A nanobody against ureidoglycolate lyase

The target is ureidoglycolate lyase from Gammaproteobacteria: MEGENGAVGLSIFHNLLPTLMPFKIEMLERHPLGSQSFVPLARQKILIVVALPLDQQHPHEQQISAFISNGQQSIIYHQGVWHHPLITLEANSDFLVIDRIGEGQNCDIYMLSQPVLVVEPCV

The starting nanobody, numbered sequentially rather than by an antibody scheme: QVQLVESGGALVQPGGSLRLSCAASGFTLRSAHVRWYRQAPGKEREWVAGMYPGTGSTSYEDSVKGRFTISRDDARNTVYLQMNSLKPEDTAVYYCNVFLSQNYWGQGTQVTVSS

All structures here are computed, so every effect on binding is a prediction and not a measurement.

The first step puts tryptophan in place of Phe99, a residue of the binder's CDR3 loop that rests against the target's Phe23, His84 and Ile87. Predicted binding is essentially unchanged. The larger ring keeps Phe23 and His84, trades Ile87 for Pro85 and forms a hydrogen bond to the backbone of target Leu86. Elsewhere, binder Arg35 and Tyr52 gain contacts, while binder Leu100 loses its backbone hydrogen bond to target Asn15. The site seems to have room for a bigger aromatic group, with gains and losses roughly cancelling. The starting design remains the current lead.

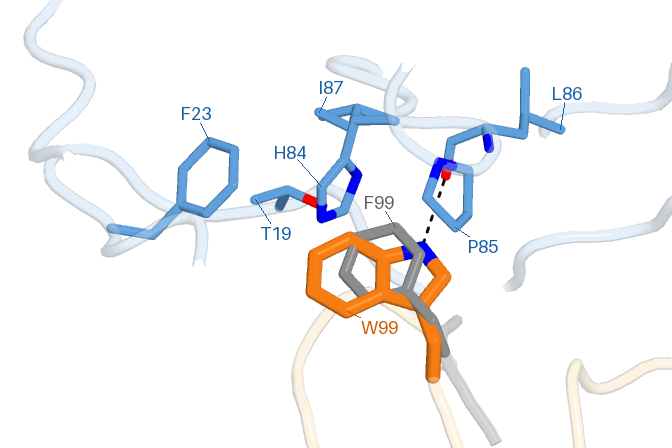
Tryptophan in place of binder Phe99 near target Phe23, His84 and Leu86, with the old side chain gray, the new one orange and target residues blue. These views use one predicted model apiece and draw its polar contacts as dashes; a bond that most other predictions lack is treated as absent in the text.

The next swap is tyrosine in place of Phe99, adding a hydroxyl to the ring that lies against target Phe23, His84 and Ile87. Predicted binding is sharply reduced, and the nanobody has no reliable modeled position on the target. A buried hydroxyl is costly unless it finds a hydrogen-bond partner, which may be the difficulty in this design, but there are no dependable contacts to confirm it.

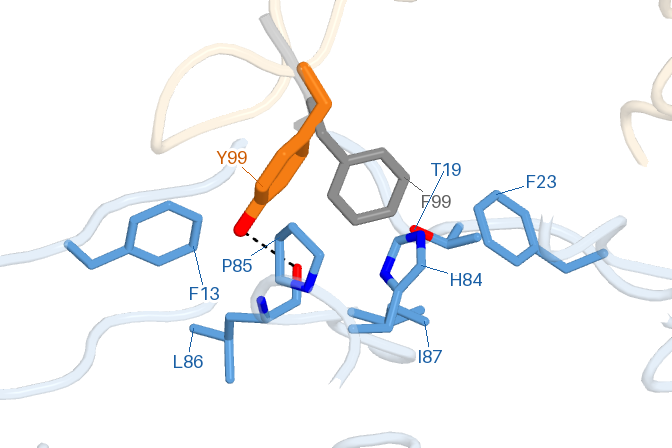
Tyrosine in place of binder Phe99, with target Phe13, Phe23, His84 and Ile87.

In CDR2, aspartate goes in place of Ser59, which sits against target Cys107. This leaves predicted binding greatly reduced and the arrangement of the complex uncertain. A carboxylate is larger than a hydroxyl and much harder to strip of water, so it may fit poorly at such close quarters.

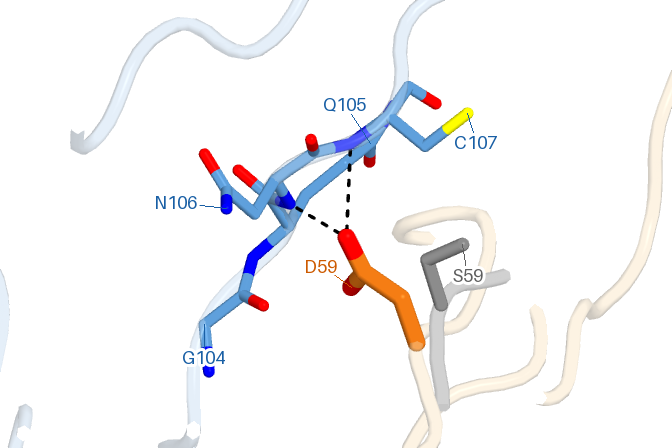
Aspartate in place of binder Ser59, beside target Gln105, Asn106 and Cys107.

Two swaps now come together, threonine in place of Ser57 and glutamate in place of Phe99. The serine only grazes target Arg100, Ile101 and Gly102, whereas the phenylalanine presses on Phe23, His84 and Ile87. Predicted binding is much reduced, and no trustworthy complex emerges. Putting a charge against a largely nonpolar patch is the likelier cause, although the effects of the two swaps cannot be separated.

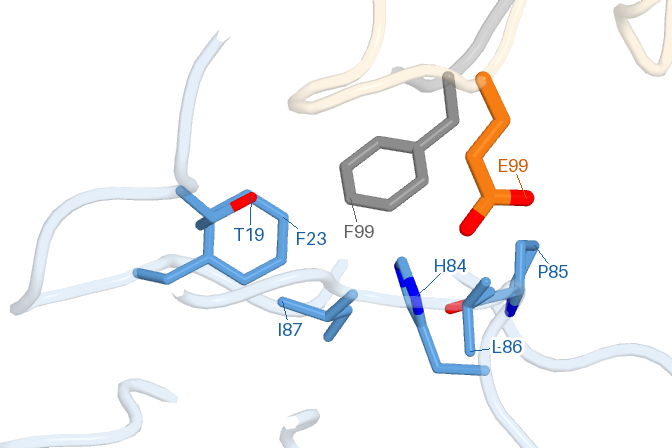
Glutamate in place of binder Phe99, overlaid on the earlier design's pose near target Phe23, His84 and Ile87.

Aspartate in place of Phe99 follows as a single swap, again removing the ring from target Phe23, His84 and Ile87. The result is a large reduction in predicted binding, with no well-defined binding mode. An acid at this position is therefore enough to do the damage, probably because it gives up nonpolar contact and has no positive partner to offset its burial.

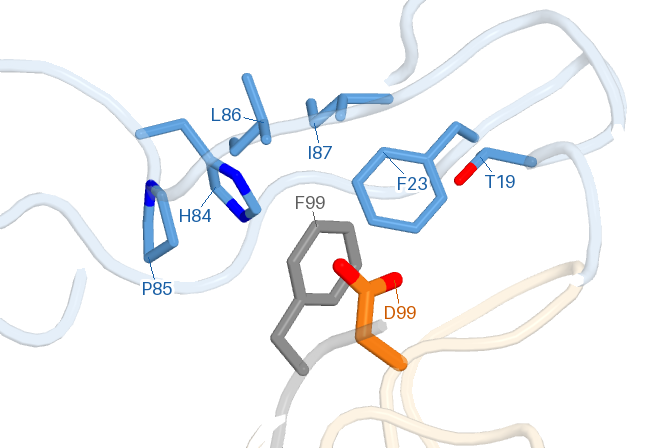
Aspartate in place of binder Phe99, facing target Phe23, His84 and Ile87.

Another step combines alanine in place of Pro53, a CDR2 residue that just brushes target Ser11, with leucine in place of Phe99 at the target's Phe23 patch. Predicted binding is strongly reduced, and the binder cannot be placed with confidence. Leucine is hydrophobic but lacks a flat ring, and losing proline may loosen CDR2. Either swap, or both, could be responsible.

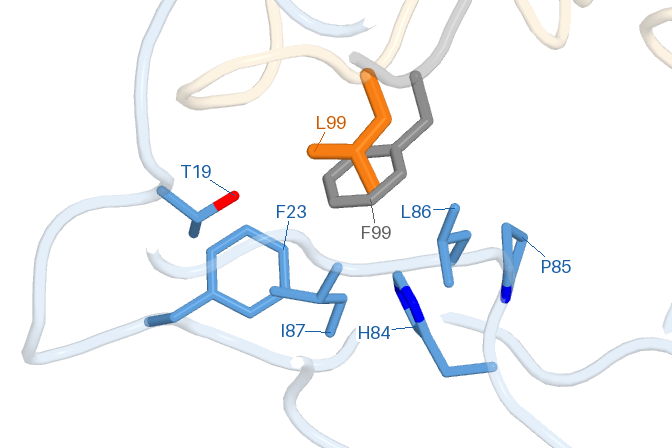
Leucine in place of binder Phe99, with target Phe23, His84, Pro85 and Ile87.

Serine in place of Phe99 offers a small, neutral, polar side chain where the ring meets target Phe23, His84 and Ile87. Here too predicted binding is greatly reduced, and the modeled complex is unreliable. Charge is thus not the only problem at this position. Serine is probably too short to cover the surface that the ring covers.

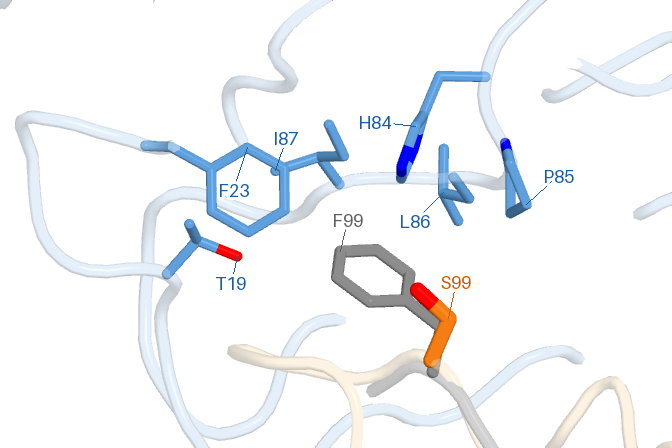
Serine in place of binder Phe99, opposite target Phe23, His84 and Ile87.

Isoleucine in place of Phe99 presents a branched hydrocarbon to the ring's target neighbors, Phe23, His84 and Ile87. Predicted binding is reduced by a wide margin, with no convincing docked arrangement. Because this swap comes alone, it suggests that hydrophobicity is not sufficient and that the patch needs the reach and flat face of an aromatic ring. The starting design is still the current lead.

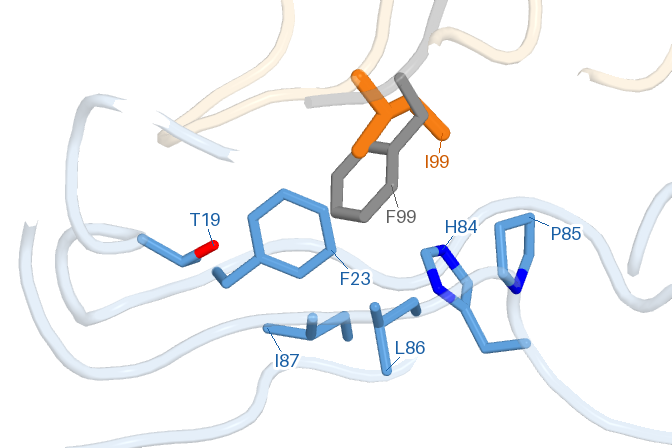
Isoleucine in place of binder Phe99, near target Phe23, His84 and Ile87.

Back in CDR2, arginine goes in place of Pro53, which has only a glancing contact with target Ser11. Predicted binding is improved, and this design becomes the current lead. Arg53 forms a hydrogen bond to Ser11 and lies against target Val97. Binder Trp47 also reaches target Met111 and binder Tyr52 bonds to target Gln36, although the backbone hydrogen bond from binder Tyr60 to target Gln105 is lost. A long side chain with a polar tip appears to bridge a gap that proline cannot.

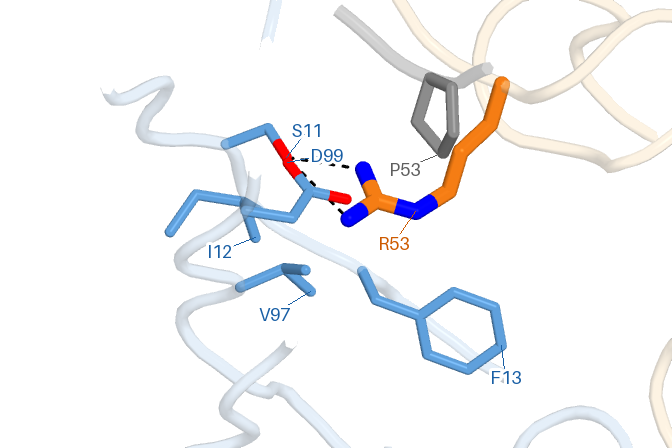
Arginine in place of binder Pro53, with target Ser11, Phe13 and Val97.

With Arg53 carried forward, the next step puts glutamate in place of Ser59 and tryptophan in place of Leu100. In the current lead the serine is hydrogen-bonded to the backbone of target Cys107, and the leucine's backbone to target Asn15. Predicted binding is severely reduced, and no dependable structure results. The earlier aspartate result suggests that position 59 tolerates acids poorly, but the bulk of the tryptophan may also contribute.

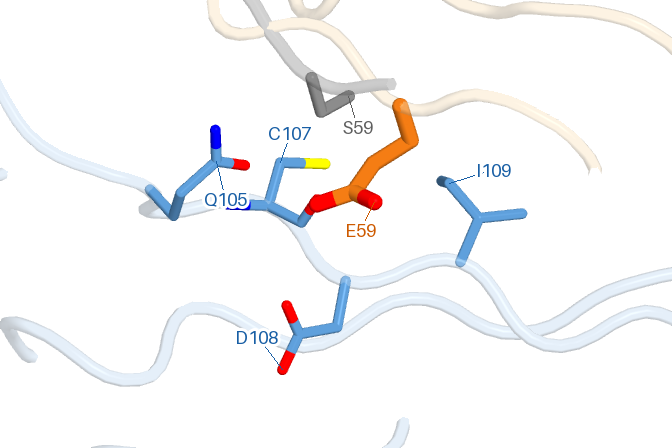
Glutamate in place of binder Ser59, beside target Gln105, Cys107 and Asp108.

In CDR1, tryptophan goes in place of Ser31, which scarcely reaches target Phe13. Predicted binding stays about the same, and the swap is not kept. The indole does settle against target Ser11, but a large ring on a small polar residue probably buries too little nonpolar surface to matter.

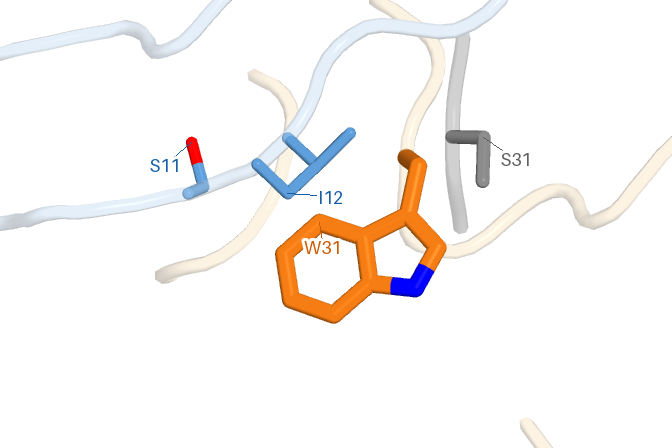
Tryptophan in place of binder Ser31, next to target Ser11 and Ile12.

Tyrosine in place of Phe99 is now tried on the current lead, where the phenylalanine still contacts target Phe23, His84 and Ile87. Predicted binding is greatly improved, and Tyr99 joins Arg53 in the current lead. The ring sits against Phe23, His84 and Pro85, and its hydroxyl bonds to the backbone of target Leu86. CDR2 shifts as well. Binder Tyr52 gains packing and a hydrogen bond with target Glu29, which loses its bond to binder His33. Arg53 gives up target Ser11 and Val97 to lie along Phe13, and in this design it bonds to target Asn15 and the His14 backbone.

The same swap is very damaging alongside Pro53, so its value depends on position 53. Arginine may seat the binder in a way that lets the hydroxyl find its partner. The Leu86 bond is unlikely to be the whole explanation, since tryptophan makes it in the starting design without benefit.

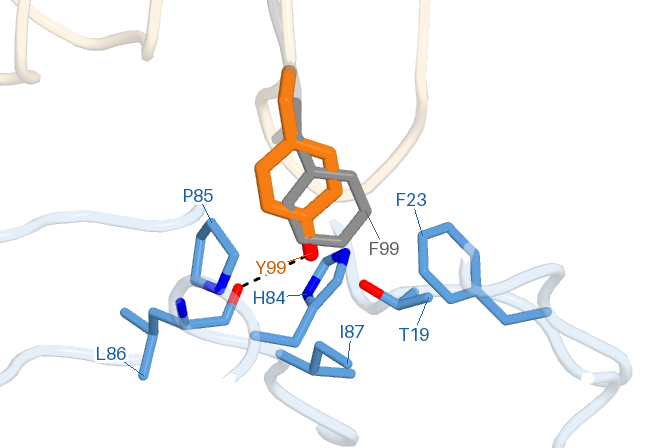
Tyrosine in place of binder Phe99, among target Phe23, His84, Pro85 and Leu86.

Methionine in place of Thr55 lengthens a CDR2 residue that lightly touches target Ser11 and Ile101. Predicted binding is much reduced, so threonine stays. The methionine does pack against Ile101, but binder Arg53 leaves target His14 and Asn15 for Ser11, Val97 and a salt bridge with target Asp99, and binder Tyr52 loses its hydrogen bond to target Glu29. The added contacts seem to come at the expense of a better arrangement of the loop.

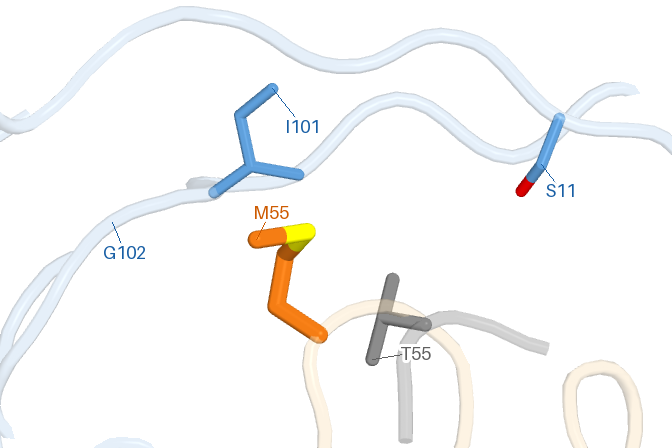
Methionine in place of binder Thr55, near target Ser11, Ile101 and Gly102.

Glycine then goes in place of Arg35. This binder residue forms a salt bridge with target Glu29 in the starting design, but in the current lead it only skims target Met27 and Pro85. Predicted binding is drastically reduced, with no credible placement of the binder, and the swap is dropped. Such light contacts do not explain the loss. Arginine may support neighboring side chains or balance the charge of Glu29, or glycine may make the binder's backbone too flexible.

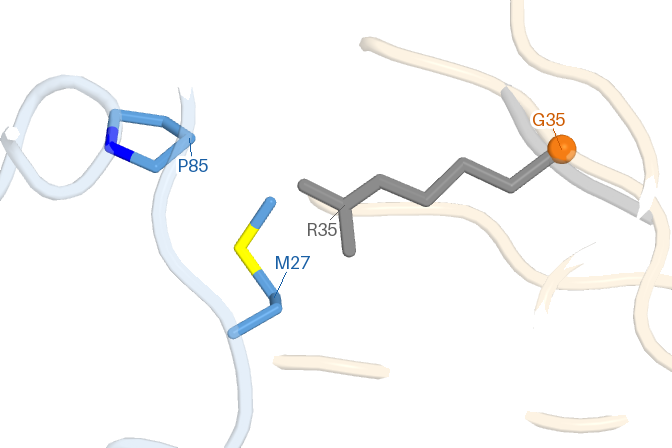
Glycine in place of binder Arg35, overlaid on the earlier design's pose beside target Met27 and Pro85.

In CDR3, alanine goes in place of both Leu100 and Ser101. The leucine makes only marginal contact with target His14 and Asn15, while the serine bonds to the backbone of target Leu17 and, through its own backbone, to Thr19. The pair improves predicted binding, and both alanines enter the current lead. Ala100 stays at the fringe, near Asn15 and Leu17. Ala101 keeps the backbone bond to Thr19 and fits against Asn15 and Thr19. Binder Gln102 now lies against target Leu17 and bonds to the Pro18 backbone, while binder His33 loses contact with target Pro85. Smaller side chains may let the loop settle more closely, though neither swap can be credited alone.

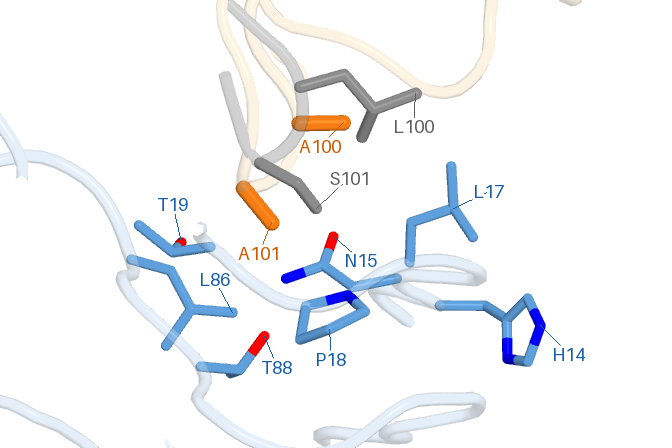
Alanines in place of binder Leu100 and Ser101, with target Asn15, Leu17, Pro18 and Thr19.

Phenylalanine in place of Tyr99 removes the hydroxyl that bonds to the target's Leu86 backbone, leaving the ring that meets Phe23, His84 and Pro85. Predicted binding is sharply reduced, and tyrosine is retained. Phenylalanine keeps those ring contacts and adds Ile87, but the Leu86 bond is gone and binder Tyr52 loses its hold on target Glu29. With Arg53 present, the hydroxyl appears to matter both for its own bond and for positioning the wider interface.

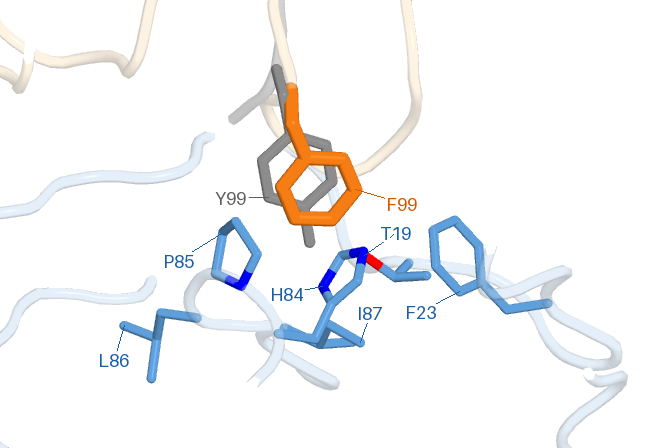
Phenylalanine in place of binder Tyr99, among target Phe23, His84, Pro85, Leu86 and Ile87.

A further step pairs proline in place of Arg53 with phenylalanine in place of Tyr99. The arginine engages target Phe13, His14 and Asn15, and the tyrosine engages Phe23, His84, Pro85 and Leu86. Predicted binding is greatly reduced, and neither swap is kept. Pro53 still touches Phe13, Phe99 keeps the ring contacts and some packing is gained elsewhere, but the hydrogen bonds from both positions disappear. The two alanines and the extra packing apparently cannot make up for them. Since phenylalanine alone already causes a large loss, the share due to proline is unknown.

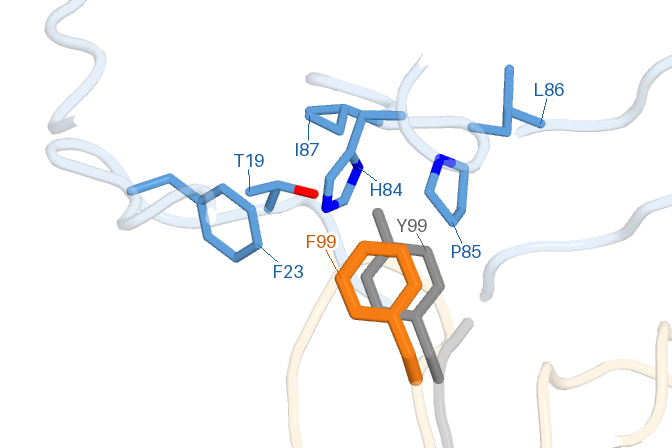
Phenylalanine in place of binder Tyr99 in the double swap, with target Phe23, His84, Pro85 and Leu86.

The best design overall carries Arg53, Tyr99, Ala100 and Ala101. Its predicted binding is greatly improved over the start, and its interface is modeled with confidence.

Its sequence is: QVQLVESGGALVQPGGSLRLSCAASGFTLRSAHVRWYRQAPGKEREWVAGMYRGTGSTSYEDSVKGRFTISRDDARNTVYLQMNSLKPEDTAVYYCNVYAAQNYWGQGTQVTVSS

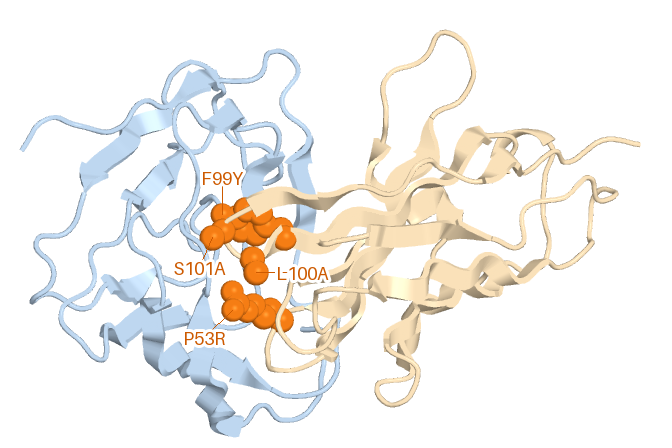
The whole final complex, with the target pale blue, the binder pale orange and the side chains that differ from the start as orange spheres.

Against this target, the predictions favor an aromatic ring at binder position 99, lying on target Phe23, His84 and Pro85. Tyrosine, which also bonds to the Leu86 backbone, does best, but only in designs with arginine at position 53, whose long side chain reaches target Phe13, His14 and Asn15. They also favor a pair of small residues at binder positions 100 and 101, where CDR3 runs along the target from Asn15 to Leu20.

The rest of the modeled interface comes from residues present from the start. Binder Tyr52 forms hydrogen bonds with target Glu29, His31 and Gln36, binder Tyr37 and Trp47 together cover the nonpolar target residues Ile109 and Met111, and binder Ser59 and Tyr60 meet the target around Gln105 and Cys107. In the binder, the predictions argue against nonaromatic residues at 99, an acid at 59, methionine at 55 and glycine at 35, and they give no reward for tryptophan at 31. Above all, they favor keeping Arg53 and Tyr99 together.